Substitutions in an antibody Fv modelled against an Aminivibrio nucleotidyl transferase domain

The target was a polymerase nucleotidyl transferase domain-containing protein from Aminivibrio, possibly represented by just one domain. Its site comprised helical surface and a neighbouring strand.

Target sequence: MTAQRPVEDKKTIFATLETVRNDLSTLGVVSIGLFGSFARGEQNDESDVDLLVEFEEEKRTFDNFMDLAFLLESLFGRKVEIITPEAMSPYILPTVLKEVELFHVAA

Starting Fv: VH: QVQLQQPGAELVKPGASVKLSCKASGYGADIYRMHWVKQRPGRGLEWIGRINSDIDLIAYNEKFKSKATLTVDKPSSTAYMALSSLTSADSAVYYCARFDYYYDESKDYWGQGTTLTVSS VL: QAVVTQESALTTSPGETVTLTCRSSTGFDSIYYFINWVQEKPDHLFTGLIGGNNNRAPGVPARFSGSLIGDKAALTITGGQTEDEAIYFCALGTYRYRVFGGGTKLTVL

Predicted complex (target, then binder):
Amino acid sequence: MTAQRPVEDKKTIFATLETVRNDLSTLGVVSIGLFGSFARGEQNDESDVDLLVEFEEEKRTFDNFMDLAFLLESLFGRKVEIITPEAMSPYILPTVLKEVELFHVAA
Amino acid sequence: QVQLQQPGAELVKPGASVKLSCKASGYGADIYRMHWVKQRPGRGLEWIGRINSDIDLIAYNEKFKSKATLTVDKPSSTAYMALSSLTSADSAVYYCARFDYYYDESKDYWGQGTTLTVSS
Amino acid sequence: QAVVTQESALTTSPGETVTLTCRSSTGFDSIYYFINWVQEKPDHLFTGLIGGNNNRAPGVPARFSGSLIGDKAALTITGGQTEDEAIYFCALGTYRYRVFGGGTKLTVL
């Protein structure tokens, strides 16, 4: 996949994730949750892609976070903001979970 | 325990290129991922970049994009960093390292460093 | 890019508690910033101490602890030992890059 145009909507984001399932599995990604402006359909040309990512416990490492971010930024043509549920504020997480749309790597 | 083995010293002339090696060994050693760090006296540590050859991903500090090239040879369990167009500013100790940490676990492995001297 | 600042030198005595600090020019309020602490002993011996802001690496003595409060990261050594004399680097990590501080030389007299 060599597209360099920024992704425009969530359908494109999920289609792109489908093309890299093997790389995601190699990095230990269990699921990727889209939230924020892209999930709400409120994105614009400057919007970041906000992702809630669950890793296999043994692969929850800084190196895997860095590799995932570089991989997805290259594919999406946009800045990607990655966080895990464990790292998210307990005051913010319930709001995020109400809007999140999940991509399951094994599904 | 992972162990990272580097040559102790390299002496090269200005304008040349050099290829620094880092051999991984020990239980659980896997070489597809490696970081490289530069240390000059009085200047602290500078992150050069990292490679993950399982997914063909290489990330460089912008400062080093035109200076360094990272590769991995999986059969020999050896990571390499090539430095081009050497100058006296490239004289430093160069480390390979693994940084396997996040909020509930931290595992660092550092090589002993290669002292590179660029001498006219 | 961020600039990471540390004390250049600190002195302590065996049994005392000492705190090394680390500041970033861009702050630490972002959830994407991670602070790591690395110890350098003579002959370029590097040991990772703290990852992910406050997670002690396996085998690291319990007297070492990390914290992040506001815009300041800290490495605290509770009841310092003579073998703790070393240079301590903090590293700011994001998903895109890593920046090291200049290092703090800790002398234990």

The helices presented hydrophobic side chains, including L27, F62, F65, M66 and F70, among the acidic D23, D63, D67 and E73, while the strand supplied V80, E81 and I82. Numbering ran sequentially along each chain and followed no antibody scheme. All structures were modelled, so every effect on binding is a prediction and not a measurement. Each step was compared with the baseline, the best design up to that point.

The first step made the heavy-chain substitution Y103F, and predicted affinity increased. Both rings packed against the target's R60, while light-chain Y32 lost a hydrogen bond to the target's E81 backbone. The hydroxyl seemed dispensable, but the contacts did not explain the gain. This variant became the baseline.

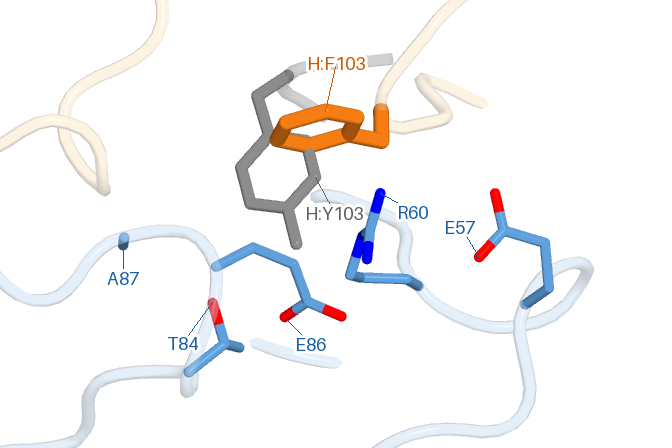
Heavy-chain Y103F near target R60, with the old side chain gray, the new one orange and target residues blue. The close-ups each come from a single predicted structure, whose polar contacts are dashed; some don't hold up in repeat predictions, and the text doesn't count them.

With heavy-chain R33Y and D54N and light-chain Y32M and G93F, predicted binding strength was lower than for the baseline. The heavy-chain replacements kept their contacts, and F93 reached the target's F62. M32, however, lost the tyrosine's packing on target I82, T84 and A87 and its hydrogen bonds to T84, a plausible but unisolated cause.

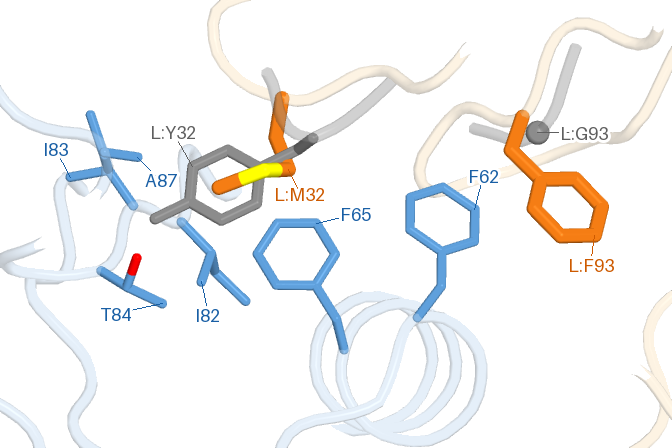
Light-chain Y32M and G93F with target F62, F65, I83 and T84.

For heavy-chain R50F with light-chain Y32K, the result was much poorer predicted binding. No reliable complex was obtained. R50 had formed a salt bridge with the target's D67 and a hydrogen bond to its M66 backbone, neither possible for a phenylalanine side chain. Lysine may also have suited the largely hydrophobic surroundings of Y32 poorly.

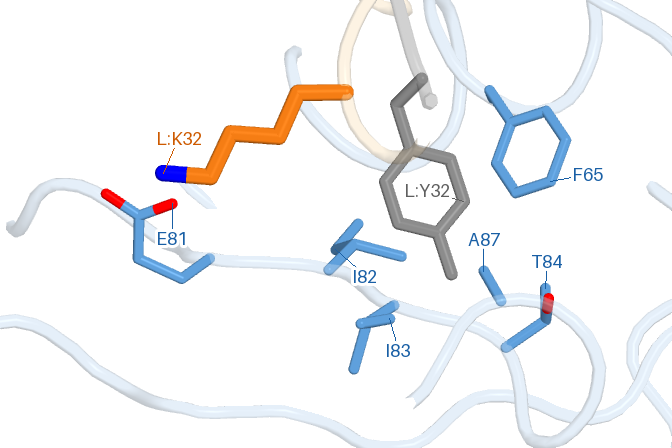
Light-chain Y32K laid onto the earlier pose, with target F65, I82, I83 and T84.

The next step combined heavy-chain H35Y, R50V and N52H with light-chain T94L, and computed affinity decreased sharply. The model could not place the Fv with confidence. H35 and T94 had only grazed the target, whereas R50 and N52 had both engaged its D67, so disturbing the partners of that carboxylate was a likely contributor.

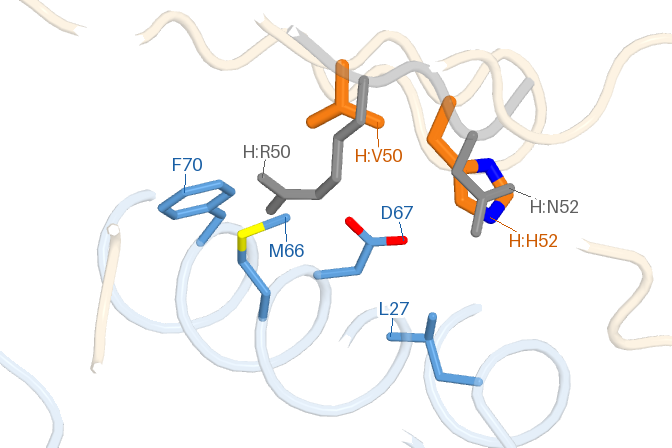
Heavy-chain R50V and N52H with target L27, M66, D67 and F70.

Heavy-chain I58V with light-chain Y95H gave a predicted binding strength far above the baseline's. Position 58 stayed marginal. Like the tyrosine, H95 packed on the target's A69 and hydrogen-bonded to E73, but it also packed against M66, F70 and E73. Light-chain Y32 gained packing on target M66 and A69 and a bond to the V80 backbone, while heavy-chain R50 stopped packing on M66. The smaller ring may have let the light chain settle closer. Both substitutions were carried forward.

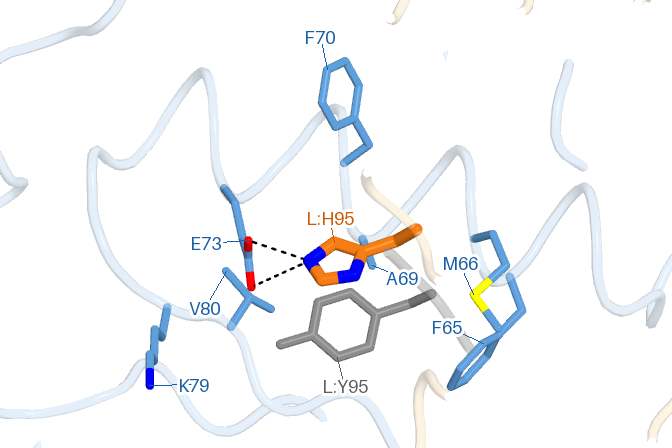
Light-chain Y95H with target M66, A69, F70 and E73.

Heavy-chain R33A and I55E, together with light-chain F34Y and G52R, led to far poorer modelled binding. No dependable pose emerged. Alanine could not reproduce the bonds from R33 to the target's N64 and D67, and glutamate put a negative charge where I55 had packed on D23, T26 and L27. Either might have outweighed the light-chain changes, to a residue touching target M66 and one with no steady contact.

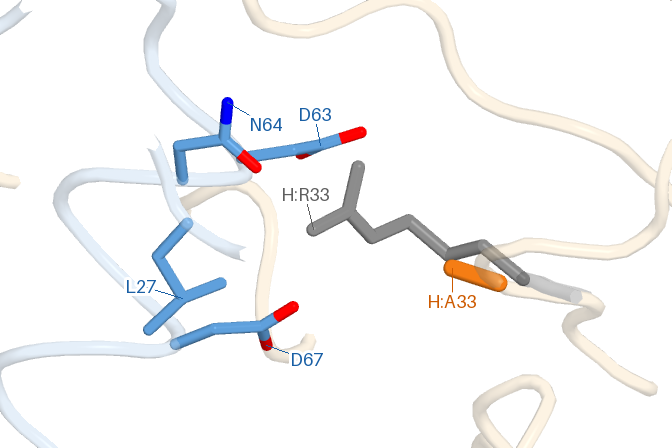
Heavy-chain R33A laid onto the earlier pose, with target D63, N64 and D67.

The light-chain T94S variant's predicted affinity decreased. Both side chains only brushed the target's M66, but neighbouring H95 and R96 lost their packing on target F70, and R96 approached the like-charged K79. The threonine methyl may therefore have helped hold the loop in shape.

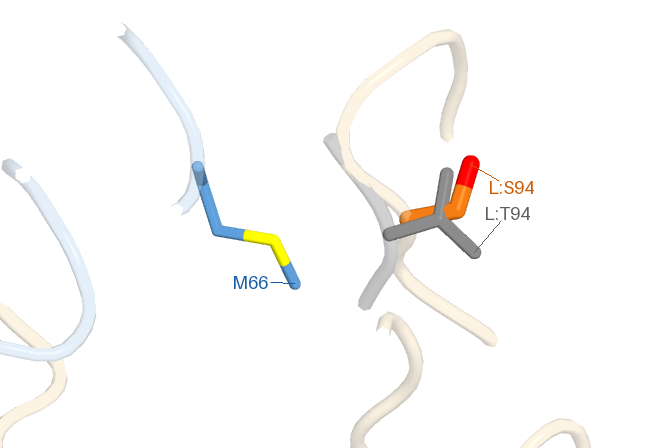
Light-chain T94S beside target M66.

For heavy-chain F103A with light-chain R96D, computed binding strength was far below the baseline's. The pose could not be established. F103 had packed on the target's R60, and R96 had lain against F70 while forming a salt bridge with E73. Reversing that charge probably introduced repulsion, although the lost ring could also have mattered.

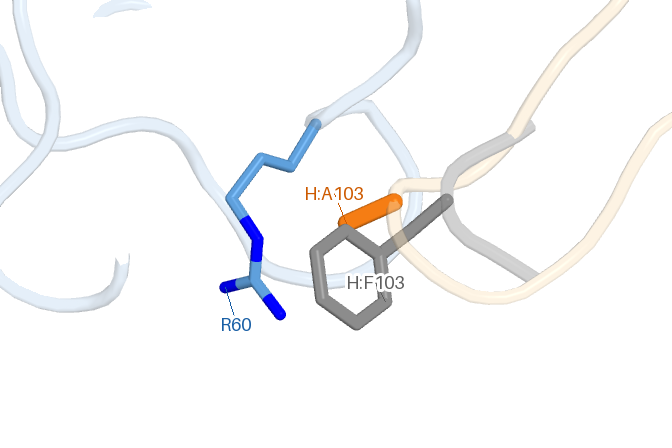
Heavy-chain F103A beside target R60.

The outcome of heavy-chain N52D and F103L was much poorer predicted binding. A hydrogen bond to the target's D67 gave way to a like-charge encounter, and L103 did not maintain the contact with R60. The pose shifted, with heavy-chain H35 and R50 engaging target D63 and I55 leaving its patch. Repulsion at position 52 was a reasonable explanation.

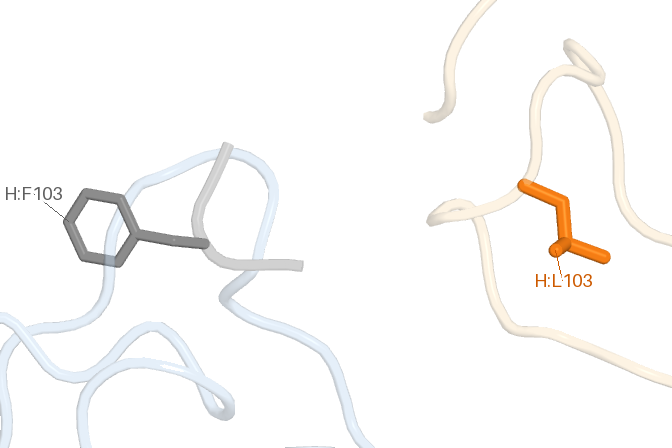
Heavy-chain F103L, with the old binder laid onto the new pose and no target residue near enough to draw.

With light-chain H95D alone, modelled affinity decreased greatly. Aspartate kept only the packing on target A69 and sat near the acidic E73 and E81, while light-chain Y32 lost the contacts gained alongside H95. New heavy-chain contacts with target D63 and M66 did not compensate. The position appeared to need a hydrogen-bonding ring and to reject negative charge.

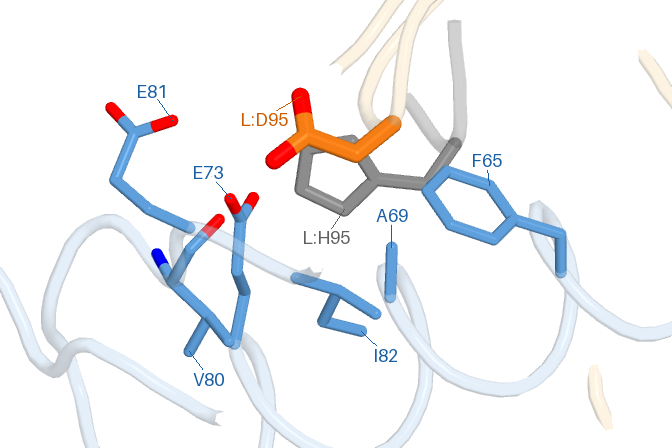
Light-chain H95D with target A69, E73 and E81, the old binder laid onto the new pose.

Heavy-chain F99I and Y102G, combined with light-chain G93E and R98M, raised predicted binding strength above the baseline's. I99, G102 and M98 made no steady contact, so the packing of Y102 on target T61 was lost, and E93 only skimmed F62 and M66. Heavy-chain R33 exchanged its hydrogen bond to target N64 for a salt bridge with D63. The benefit may have been indirect, and no single substitution could be credited. All were retained in the new baseline.

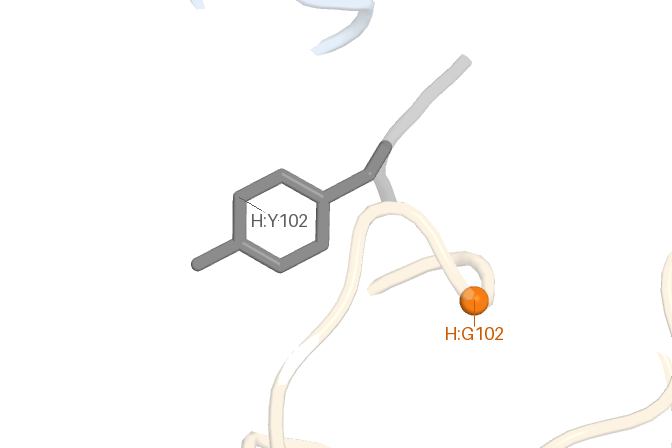
Heavy-chain Y102G, with the old binder laid onto the new pose and no target residue within drawing range.

Heavy-chain Y32H, D54T, I55V and Y101N produced poorer computed binding. V55 still packed on the target's D23, T26 and L27, and N101 added backbone hydrogen bonds with F62 and D63. H32 lost a faint contact, T54 remained peripheral, and light-chain R96 left target F70. Valine may have filled its patch less well, but the contacts gave no clear cause.

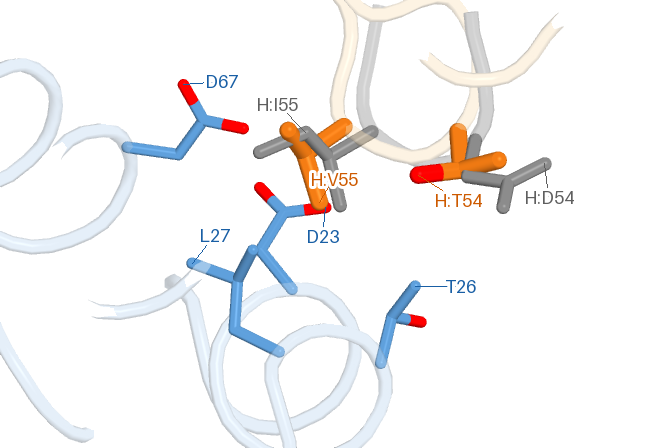
Heavy-chain I55V and D54T with target D23, T26 and L27.

On combining heavy-chain L57V with light-chain Y32F, F34Y and R96D, predicted affinity decreased steeply. V57 no longer reached the target's D67, while Y34 preserved its packing. Without a hydroxyl, F32 lost the bonds to the target's V80 and I82 backbone, and it also left M66 and A69. D96 faced E73 with the same charge. Several losses probably added up.

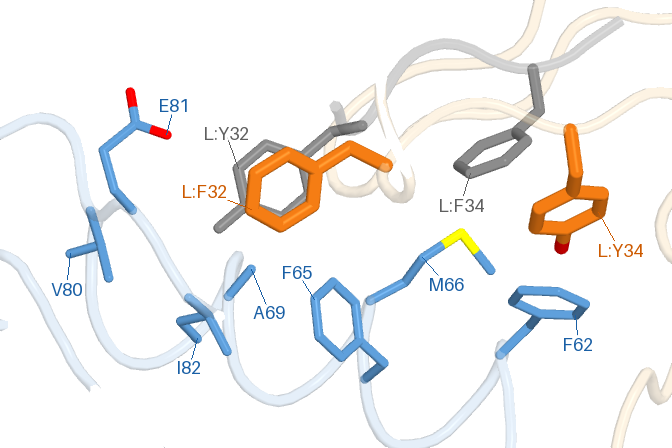
Light-chain Y32F and F34Y with target F62, F65, M66, V80 and I82.

For light-chain F34V and A57I, modelled binding strength was about level with the baseline, which was kept. V34 retained target F62 but lost M66, and position 57 stayed clear of the target. Heavy-chain Y32 and Y101 gained contacts around target D63, perhaps offsetting reduced light-chain packing.

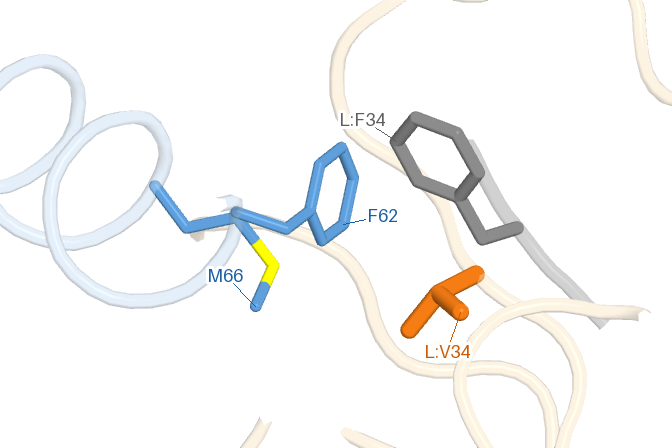
Light-chain F34V with target F62 and M66.

Heavy-chain N52L with V58F resulted in poorer predicted binding. L52 packed on the target's D67 but could not hydrogen-bond to it, and heavy-chain L57 lost its contact there. F58 remained marginal. Although heavy-chain Y32 gained a bond to D67, the carboxylate seemed to prefer a neutral donor at position 52.

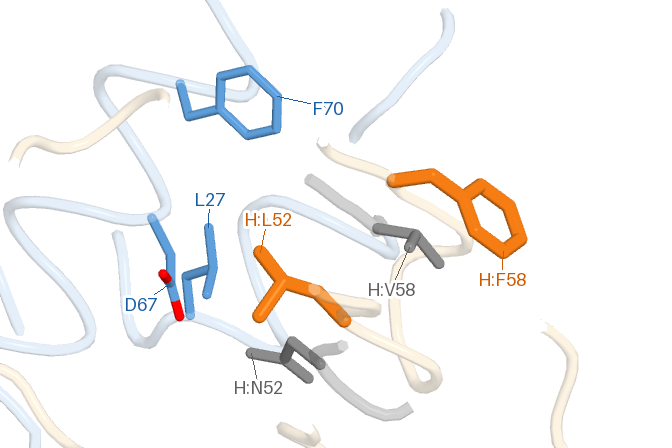
Heavy-chain N52L and V58F with target L27, D67 and F70.

The heavy-chain Y101N variant's computed affinity was essentially maintained. Asparagine still packed on the target's F62 and added backbone hydrogen bonds with F62 and D63, possibly making up for the ring. This suggested that it had not, by itself, caused the earlier decline with Y32H, D54T and I55V. The baseline was unchanged.

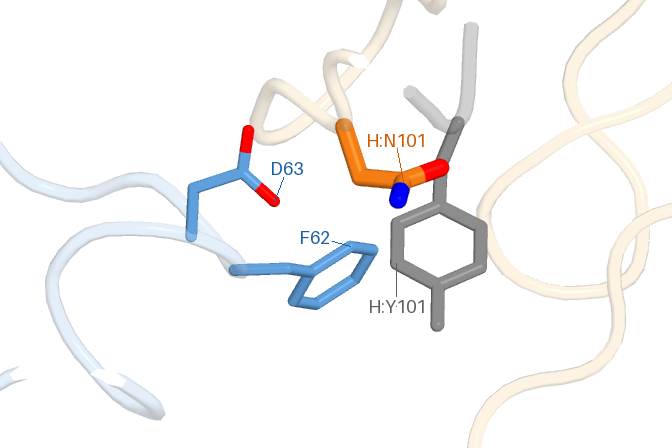
Heavy-chain Y101N with target F62 and D63.

With heavy-chain G102Y and F103Y and light-chain E93G and H95Y, all reversions, predicted binding strength fell below the baseline's. Y102 packed on the target's F62, while Y103 and G93 lost faint contacts. Y95 matched the contacts of histidine, so that packing was not unique to the smaller ring. Light-chain Y32 left target M66, but the contacts did not fully explain the decline.

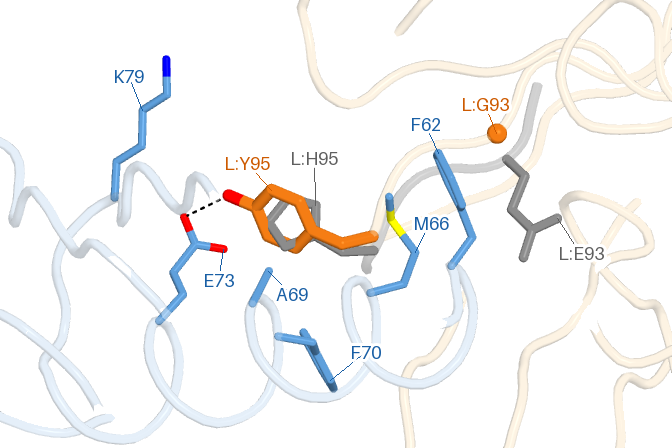
Light-chain H95Y and E93G with target F62, M66, A69, F70 and E73.

Heavy-chain V58I with light-chain F34V left predicted binding largely unaffected, and neither was adopted. V34 again gave up target M66 as heavy-chain contacts formed around D63, and position 58 still just touched F70. Since restoring isoleucine had no evident cost, Y95H was probably the main source of the earlier large gain.

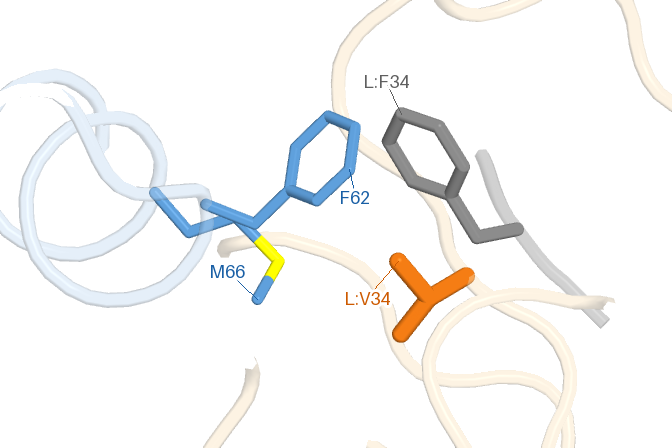
Light-chain F34V beside target F62 and M66.

The best design overall carried heavy-chain I58V, F99I, Y102G and Y103F and light-chain G93E, Y95H and R98M. It was predicted to bind far better than the starting Fv, with a confidently modelled interface.

Final Fv: VH: QVQLQQPGAELVKPGASVKLSCKASGYGADIYRMHWVKQRPGRGLEWIGRINSDIDLVAYNEKFKSKATLTVDKPSSTAYMALSSLTSADSAVYYCARIDYGFDESKDYWGQGTTLTVSS VL: QAVVTQESALTTSPGETVTLTCRSSTGFDSIYYFINWVQEKPDHLFTGLIGGNNNRAPGVPARFSGSLIGDKAALTITGGQTEDEAIYFCALETHRYMVFGGGTKLTVL

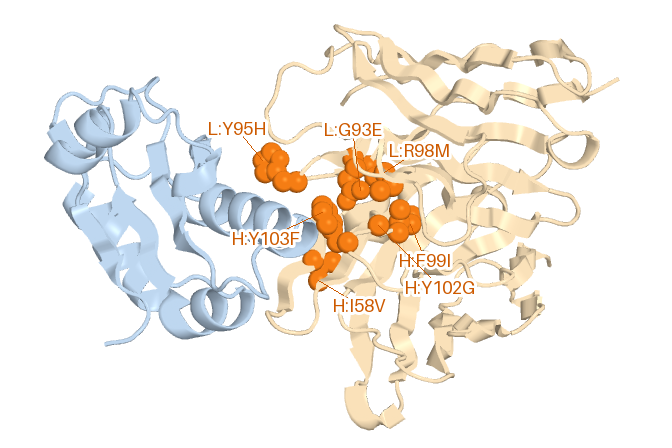
The whole final complex, with the target pale blue, the binder pale orange and side chains differing from the start as orange spheres.

The predictions favored a binder that covered the target's hydrophobic helical surface while pairing with its acidic residues. In the light chain, this meant histidine at 95 against target M66, A69, F70 and E73, arginine at 96 for E73, and threonine at 94, apparently for support. Tyrosine at 32 offered both a ring for packing and a hydroxyl for the target's strand backbone. In the heavy chain, it meant arginine at 33 for target D63 and D67, asparagine at 52 for D67, and the hydrophobic I55 and L57 against L27 and F70. Heavy-chain R50 seemed worth keeping, although it was not among the principal final contacts and was never changed alone. Light-chain 34 and heavy-chain 101 tolerated smaller residues.

The clearest thing to avoid was an acidic side chain facing the target's E73 or D67. That evidence was direct for light-chain 95 and came from combined substitutions for light-chain 96 and heavy-chain 52. The predictions also disfavored every variant that replaced light-chain Y32 or heavy-chain R33, R50 or N52, always in combination with other changes.